# Minibinder design against a TerB family tellurite resistance protein

The target is a TerB family tellurite resistance protein from a Gammaproteobacteria bacterium.

Target sequence: MLRSFRNFLNEYLLPAAAEETADAHEHRLRLATAALLMEMTRADFAEQPVEREHVLTLLAREFGLSSQEAARLAELGAEQAHAAVSLYEFTAAIDTSLATADKIRIIEMLWQVAYADGALDKYEEHLLRKLADLLHLSHRQLLQAKHRVLEAHGQAG

Starting binder sequence: DDDDDDDFDADDDDGDFFKFKRRFKRKKRKALKVVQKKKNLSDEEVKKIKKKIRVIFRIVKGLLKKHKDDEKAEQLLIAALILIAFILMSI

This is the structural model for those sequences.
């Protein structure tokens, strides 16, 4: 069960062949996002097939999944939920599937959102520190990413 | 494009999530305007991005109501942040 979820993530989060287009990369990220969301709800809807089908339909529509991708996601969601995926295992799967540069891109992007109105929220900063810890980024890497975003924001206006 | 604000719920049991979501909505709107201009996205493309983020928050909100442990709540918000980053990386 957790292995199937990790295999699914690794297939879609690992670097693709050198010829991958930006559209293909974007779609892999959308599919990975849908799979993560399905897995987050799988244990809660294990005995509720109507709700599971509703989540699947919503994810397939909003993330632009093909019928084959939706069928693969449905198989993942229908797997027996003998143990709910812990959120620690969720972040660990992402940590093991991404290169450090991609983890830094995640942190930078989240700093950009957090600072979009010109002010940092203490709770958001706390969450980003926790995320960096879970992704095994050093405190220095977190602060360097923050600094780059703050300097770009000050110049971009 | 303000339809994201209509989902707001005044449930006190999820205080940290609602504070996060409310603050994030304002920041998301500003961040998406910058991205829209930089990437030359249509209004329809931005609406699709907003809908994906809304799906994330709807799912996380439901899970937060089932898991009222502060540690679980924080982990769910961290998962939401990762997913939002994936959406933004996919633009």
């Amino acid at each position: 069960m957790l292995r199937s979820f990790r295999n699914f993530l690794n297939e879609y989060l690992l670097p693709a062949a050198a010829e991958e287009t930006a559209d293909a990369h974007e779609h892999r990220l959308r599919l990975a996002t849908a799979a993560l969301l399905m897995e987050m709800t799988r244990a809660d809807f294990a005995e509720q097939p109507v709700e599971r089908e509703h989540v699947l339909t919503l994810l397939a529509r909003e993330f632009g999944l093909s019928s084959q991708e939706a069928a693969r996601l449905a198989e993942l969601g229908a797997e027996q939920a003998h143990a709910a995926v812990s959120l620690y295992e969720f972040t660990a799967a992402i940590d093991t599937s991404l290169a450090t540069a991609d983890k830094i891109r995640i942190i930078e992007m989240l700093w950009q959102v957090a600072y979009a109105d010109g002010a940092l929220d203490k709770y958001e900063e706390h969450l980003l520190r926790k995320l960096a810890d879970l992704l095994h980024l050093s405190h220095r890497q977190l602060l360097q990413a923050k600094h780059r975003v703050l300097e770009a924001h000050g110049q971009a206006g | 494009d303000d339809d994201d604000d209509d989902d707001f719920d005044a449930d006190d049991d999820d205080g940290d999530f609602f504070k996060f979501k409310r603050r994030f909505k304002r920041k998301k709107r500003k961040a998406l305007k910058v991205v829209q201009k930089k990437k030359n996205l249509s209004d329809e493309e931005v609406k699709k991005i907003k809908k994906k983020i809304r799906v994330i928050f709807r799912i996380v909100k439901g899970l937060l109501k089932k898991h009222k442990d502060d540690e679980k709540a924080e982990q769910l918000l961290i998962a939401a942040l990762i997913l939002i980053a994936f959406i933004l990386m996919s633009i």

All structures here are computed, so every effect on binding is a prediction rather than a measurement.

## Round 1: Ser90Trp

Per the model, Ser90Trp probably lowers affinity for the target. The binder's Ser90, at the end of helix 3, rests against target Glu26 and Leu29. Tryptophan keeps Glu26 and reaches Arg30 and Phe63 but gives up Leu29, suggesting that the large ring fits this spot poorly. The starting sequence remains the working design.

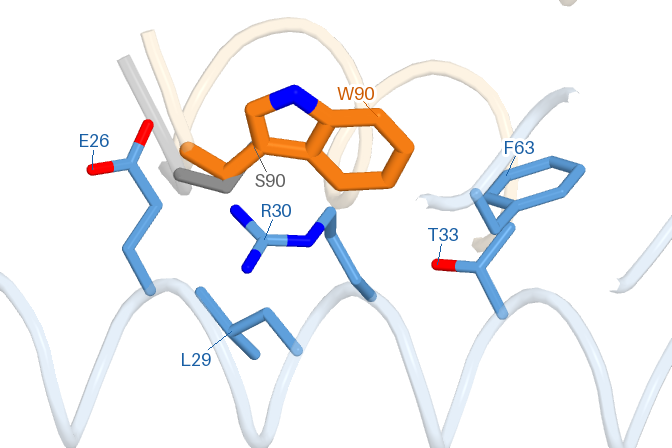
Ser90Trp near target Glu26, Leu29, Arg30 and Phe63, with the old side chain in gray, the new one in orange and target residues in blue. Only one of the repeated predictions is pictured each time, with dashes for its possible hydrogen bonds; a bond that most other predictions lack is treated as absent in the text.

## Round 2: Ala79Gly

Ala79Gly appears detrimental to predicted binding. In binder helix 3, Ala79 touches target Met40 and Phe90, whereas glycine only grazes Leu87. Binder Phe86 also loses target Leu98. Removing the methyl group likely sacrifices hydrophobic contact and may loosen the helix, so the mutation is dropped.

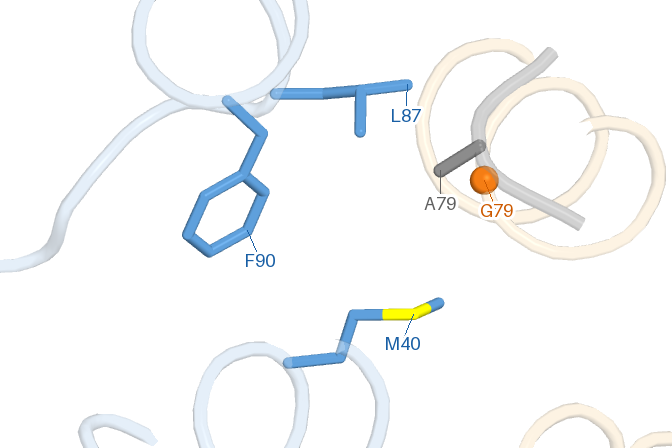
Ala79Gly with target Met40, Leu87 and Phe90.

## Round 3: Ala31Met

Following Ala31Met, the target is expected to be bound about as well as by the working design. Ala31 in binder helix 1 meets target Val113, and methionine extends that contact to Gln112. The extra reach seems to add little, and alanine stays.

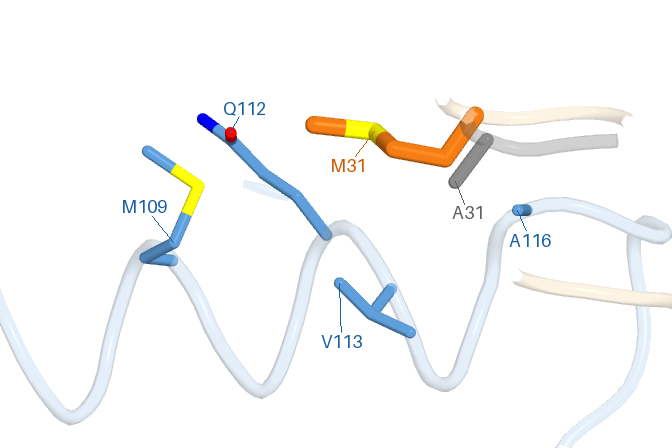
Ala31Met with target Met109, Gln112, Val113 and Ala116.

## Round 4: Arg26Lys + Lys52Met + Ile59Ala

Per the model, Arg26Lys + Lys52Met + Ile59Ala probably weakens binding. In binder helix 2, Lys52 lies against target Glu62 and Phe63, and Ile59 against Leu37 and Thr41. Arg26 in helix 1 only brushes target Asp117. None of the replacements holds a stable contact. The helix 2 losses are the likelier cause, though the mutations are not separated, and none is kept.

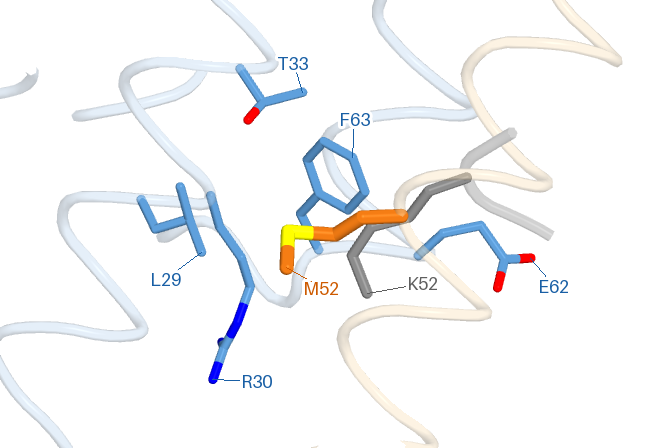
Lys52Met with target Leu29, Arg30, Thr33, Glu62 and Phe63.

## Round 5: Lys52Arg + Gln75Asp + Ala79Lys

Lys52Arg + Gln75Asp + Ala79Lys appears beneficial to predicted binding. Binder Arg52 retains target Phe63 and forms a hydrogen bond to the Glu62 backbone, although it approaches the like charge of Arg30. In helix 3, Asp75 keeps glutamine's contact with target Leu87 and adds a salt bridge to Lys130. Lys79 preserves alanine's contacts with Met40 and Phe90, reaches Leu87 and donates a hydrogen bond to the backbone of Val85 in a target loop.

Each mutation thus adds a polar interaction while retaining nonpolar contact. This may explain the gain, but none can be credited alone. All three enter the working design.

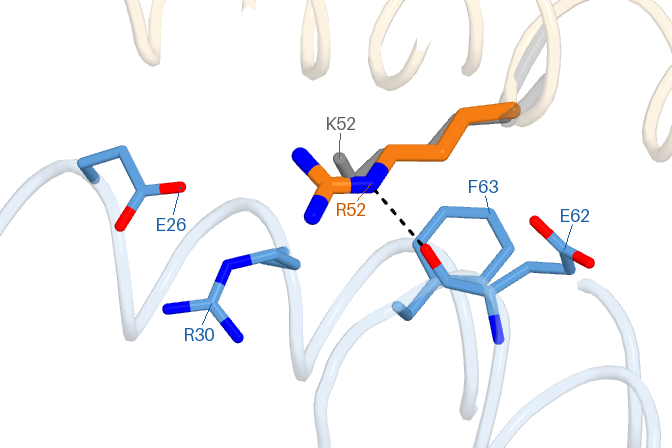
Lys52Arg with target Glu26, Arg30, Glu62 and Phe63.

## Round 6: Phe20Glu + Ala85Ile + Ser90Pro

Following Phe20Glu + Ala85Ile + Ser90Pro, the target is predicted to be bound far worse than by the working design. The variant cannot be placed reliably, so its contacts are unknown. Beforehand, binder Phe20 touches target Glu124 and Leu127, Ala85 meets Ile106 and Leu110, and Ser90 meets Glu26 and Leu29. Glutamate could repel Glu124, isoleucine could crowd its site, and proline could distort the helix end. All are discarded.

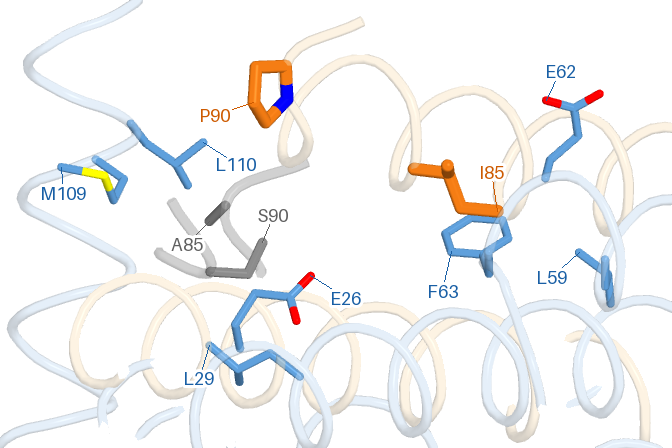
Ala85Ile and Ser90Pro laid onto the earlier design's pose, with target Glu26, Leu29, Glu62, Phe63, Met109 and Leu110.

## Round 7: Leu63Gln

Per the model, Leu63Gln probably leaves affinity about unchanged. Leu63 in binder helix 2 contacts target Met40 and Thr41. Glutamine trades these for a hydrogen bond to Asp44, which binder His67 no longer touches. The gain and losses may cancel, and leucine stays.

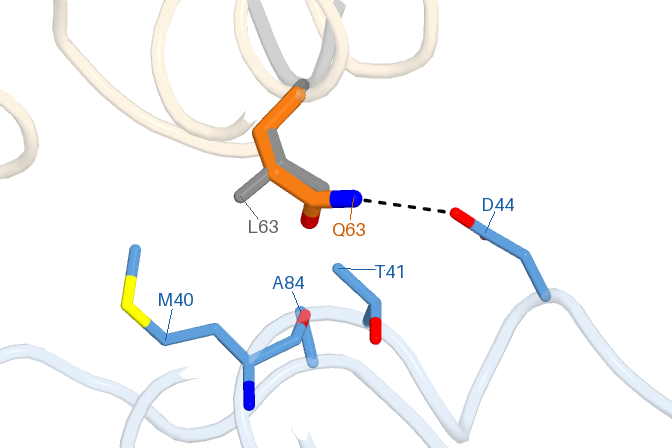
Leu63Gln with target Met40, Thr41, Asp44 and Ala84.

## Round 8: Leu81Met

Leu81Met appears favorable for predicted binding. Leu81 in binder helix 3 sits against target Leu110 and Leu127, and methionine keeps both while reaching Leu128. Its longer, flexible chain plausibly fills this leucine-lined site more fully.

Contacts along binder helix 1 also shift. Arg26 takes over the salt bridge to target Asp121 from Arg23, which now meets Tyr123. Lys30 gains target Val113, while Phe20 loses Glu124 and Leu127. Met81 joins the working design.

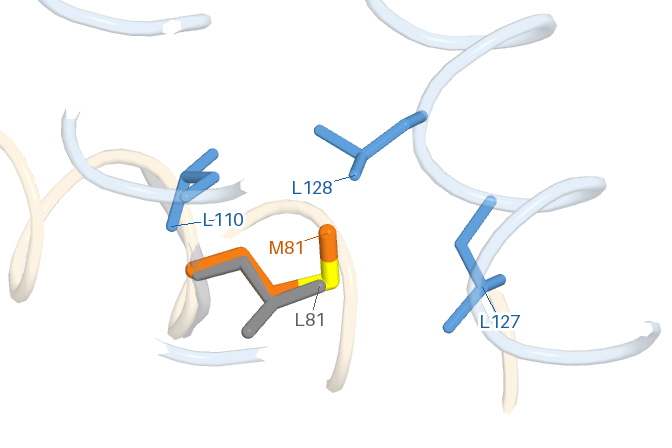
Leu81Met with target Leu110, Leu127 and Leu128.

## Round 9: Ala80Ile

Following Ala80Ile, the target is expected to be bound less well than by the working design. Ala80 in binder helix 3 has no stable target contact, and isoleucine only skims Met40. In helix 1, Arg26 loses its salt bridge to target Asp121, and Lys30 loses Val113 and its hydrogen bond to the Ala114 backbone, although neighbors pick up Asp121 and Val113. The local contacts do not explain the decline. Alanine is retained.

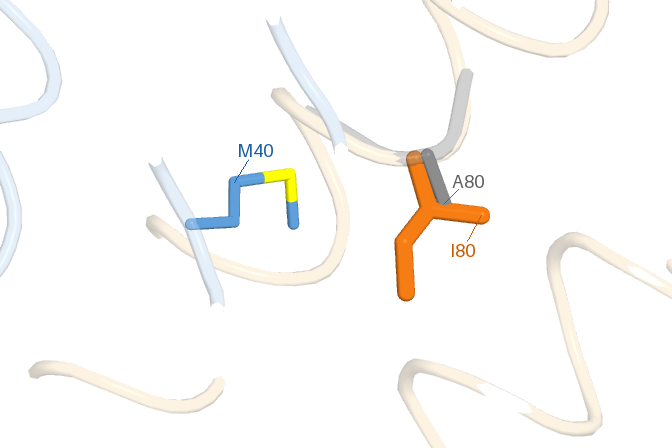
Ala80Ile with target Met40.

## Round 10: Leu63Arg

Per the model, Leu63Arg probably makes little difference to affinity. Binder Leu63 now lies against target Met40, Thr41 and Asp44. Arginine instead forms a salt bridge with Asp44 and a hydrogen bond to the Met40 backbone, while binder Ile59 picks up Thr41. As with glutamine, polar bonding seems to substitute for nonpolar contact without improving on it. The working design is unchanged.

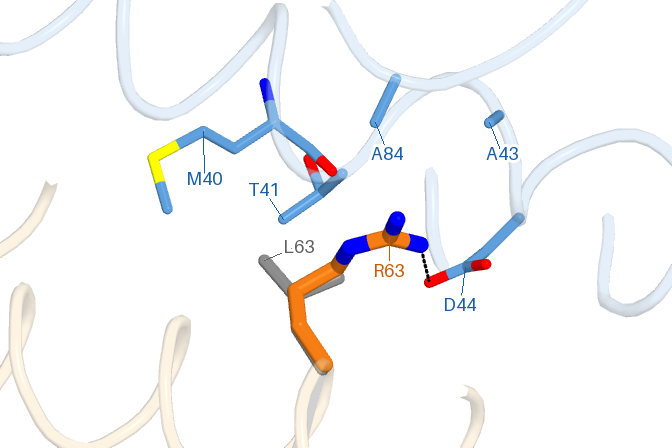
Leu63Arg with target Met40, Thr41, Ala43, Asp44 and Ala84.

## Round 11: Lys27Gln + Leu63Arg + Ala80Ile

Lys27Gln + Leu63Arg + Ala80Ile appears inconsequential for predicted binding. In binder helix 1, Gln27 gives up lysine's salt bridge to target Glu124 and only grazes Val113 and Leu127. Arg63 bonds to the Met40 backbone and touches Thr41, while Ile80 makes no lasting contact. The cost of Ala80Ile alone is not seen here, so it may depend on context. The set is not adopted.

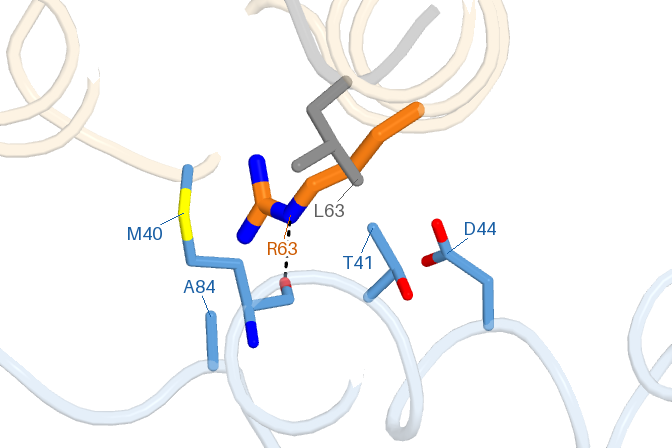
Leu63Arg with target Met40, Thr41, Asp44 and Ala84.

## Round 12: Lys51Gln

Following Lys51Gln, the target is predicted to be bound more weakly than by the working design. Either side chain at this helix 2 position touches target Glu62, but glutamine lacks the positive charge that complements it. Binder Arg26 and Lys30 also lose target Asp121 and Val113, respectively. Weaker electrostatic attraction is a possible cause, and lysine stays.

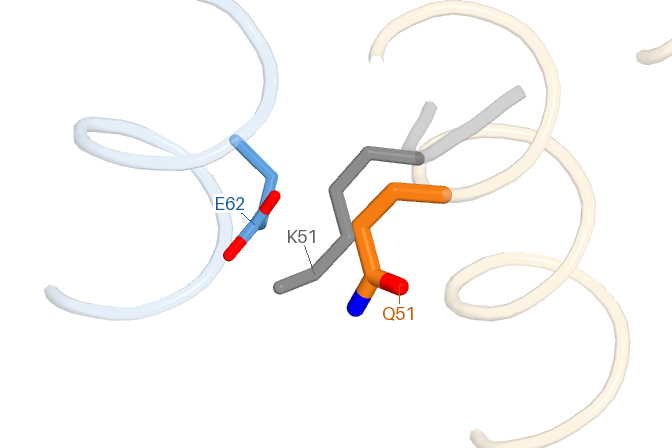
Lys51Gln with target Glu62.

## Round 13: Arg23Lys + Arg58Tyr + Leu83Asn

Per the model, Arg23Lys + Arg58Tyr + Leu83Asn probably lowers affinity sharply. Binder position 23 moves from target Tyr123 to a salt bridge with Asp121. In helix 2, Tyr58 replaces arginine's hydrogen bond to target His54 with contacts to His54 and Leu58. In helix 3, Asn83 keeps leucine's contacts with target Thr33 and Leu37 but loses Leu36. Placing a polar amide on this hydrophobic patch is likely costly, although that mutation is not isolated. None is carried forward.

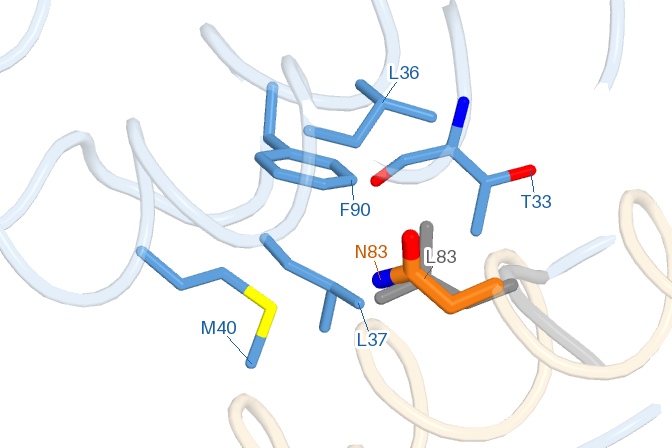
Leu83Asn with target Thr33, Leu36, Leu37, Met40 and Phe90.

## Round 14: Lys27Gln

Lys27Gln appears neutral for predicted binding. The binder's salt bridge to target Glu124 becomes a hydrogen bond, and binder Ala31 gains contact with Val113. Together with round 11, this suggests that the charge at position 27 is dispensable. Lysine nevertheless remains in the working design.

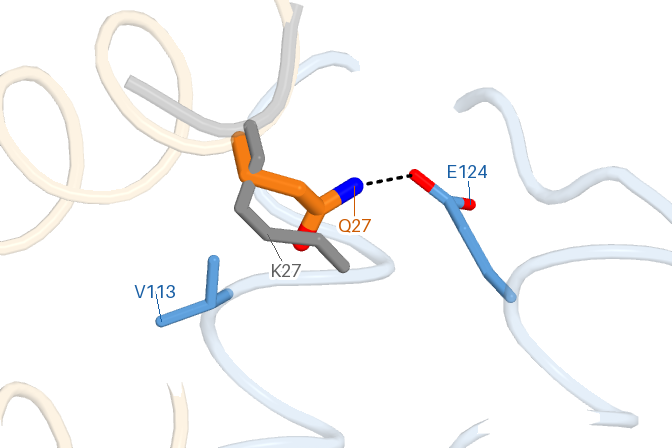
Lys27Gln with target Val113 and Glu124.

## Round 15: Arg23Phe

Following Arg23Phe, the target is expected to be bound much worse than by the working design. Binder Arg23 rests against target Tyr123, whereas phenylalanine meets Val113, Ala114 and Glu124. Binder Arg26 loses its salt bridge to Asp121, and Lys30 loses Val113 and the Ala114 backbone, both of which pass to Lys27. The ring may displace helix 1, and it removes a positive charge near an acidic surface. Arginine is retained.

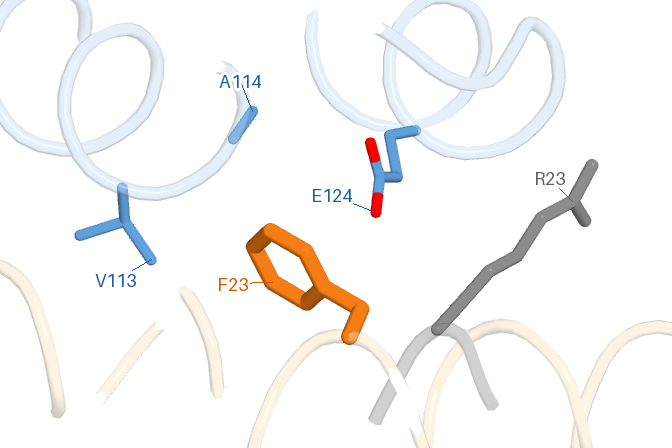
Arg23Phe with target Val113, Ala114 and Glu124, the old binder laid onto the new pose.

## Round 16: Arg23Val + Arg52Lys + Leu88Phe

Per the model, Arg23Val + Arg52Lys + Leu88Phe probably reduces affinity greatly. Binder Val23 loses target Tyr123 and scarcely reaches Glu124. Lys52 still touches Glu62 and Phe63 but lacks arginine's backbone hydrogen bond. In helix 3, Phe88 adds target Val113 to leucine's contact with Met109. The result fits a preference for arginine at positions 23 and 52 without establishing either, and the set is dropped.

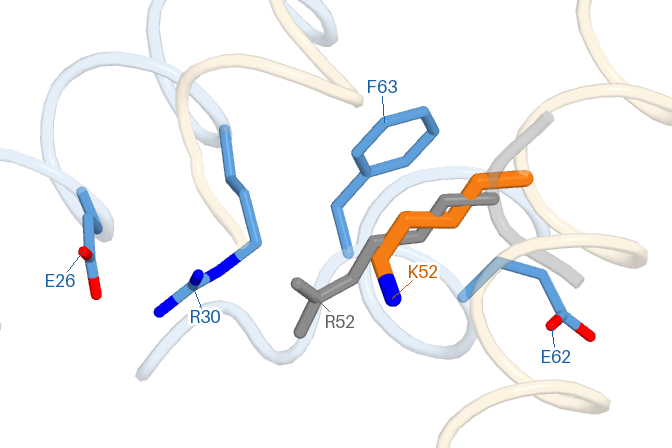
Arg52Lys with target Glu26, Arg30, Glu62 and Phe63.

## Round 17: Lys30Arg + Ile56Val + Ala85Asn

Lys30Arg + Ile56Val + Ala85Asn appears strongly detrimental to predicted binding. Binder Arg30 preserves lysine's contacts, including hydrogen bonds to the target's Ala114 and Ala119 backbone and a salt bridge to Glu124, and adds a salt bridge to Asp117. Val56, like isoleucine, touches target Leu37.

Asn85 bonds to the Ile106 backbone and reaches Met109, but brings a larger, polar group against Ile106 and Leu110. Neighboring binder Phe86 loses target Ala32 and Leu98. Crowding at position 85 is a plausible cause, consistent with round 6, though neither round isolates it. The working design stands.

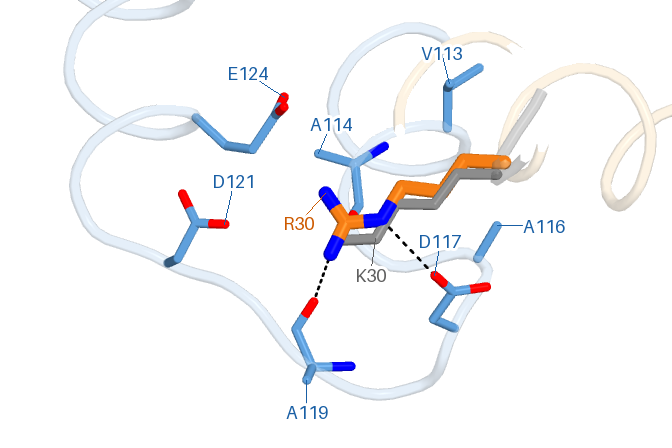
Lys30Arg with target Val113, Ala114, Ala116, Asp117, Ala119 and Glu124.

## Round 18: Ile82Tyr

Following Ile82Tyr, the target is predicted to be bound far more weakly than by the working design. Ile82 in binder helix 3 nestles among target Phe90, Ile94 and Leu131. Tyrosine keeps these and reaches Thr91 and Leu135, while binder Arg26 and Lys30 again lose contacts in helix 1. Despite its wider reach, the ring probably overfills this hydrophobic pocket and may bury its hydroxyl unfavorably. Isoleucine stays.

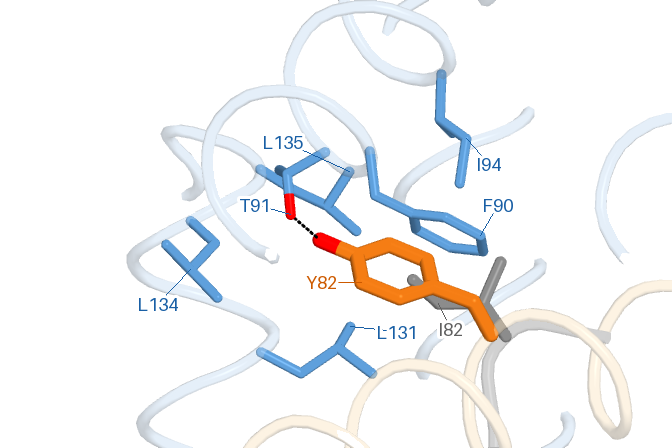
Ile82Tyr with target Phe90, Thr91, Ile94, Leu131, Leu134 and Leu135.

## Final design and target preferences

The best design is that of round 8, carrying Lys52Arg + Gln75Asp + Ala79Lys + Leu81Met. It is predicted to bind far better than the starting design, with a confidently modeled interface.

Final binder sequence: DDDDDDDFDADDDDGDFFKFKRRFKRKKRKALKVVQKKKNLSDEEVKKIKKRIRVIFRIVKGLLKKHKDDEKAEDLLIKAMILIAFILMSI

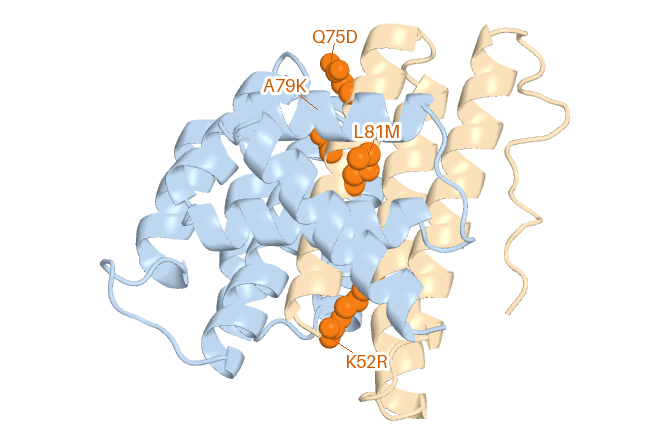
The whole final complex, with the target in pale blue, the binder in pale orange and side chains that differ from the start as orange spheres.

The predictions favor a closely fitted hydrophobic face on binder helix 3. Met81 reaches target Leu110, Leu127 and Leu128 and is the only individually isolated improvement. Ile82 suits the pocket at target Phe90, Ile94 and Leu131. Binder Leu83, Ala85 and Phe86 cover the nonpolar surface around target Leu36, Leu37, Ile106 and Leu110, with Ile78, Leu88 and Met89 extending the face. Binder Ile56 and Ile59 add contact with target Leu37 from helix 2.

Around this core, the models favor charged side chains with suitable partners. Binder Asp75 pairs with target Lys130, while Lys79 and Arg52 combine nonpolar contact with backbone hydrogen bonds, although these three are supported only as a set. Positive charge suits binder position 51 beside target Glu62. Binder Arg23, Arg26 and Lys30 suit the acidic region spanning target Asp117, Asp121 and Glu124. Positions 27, 31 and 63 tolerate the substitutions tried.

The predictions disfavor aromatic rings at binder positions 23, 82 and 90, glycine at 79, glutamine at 51 and, on its own, isoleucine at 80. Combined mutations also caution against asparagine at 83, larger side chains at 85 and trimming Ile59. Throughout, fit and chemical complementarity appear to matter more than how far a side chain reaches.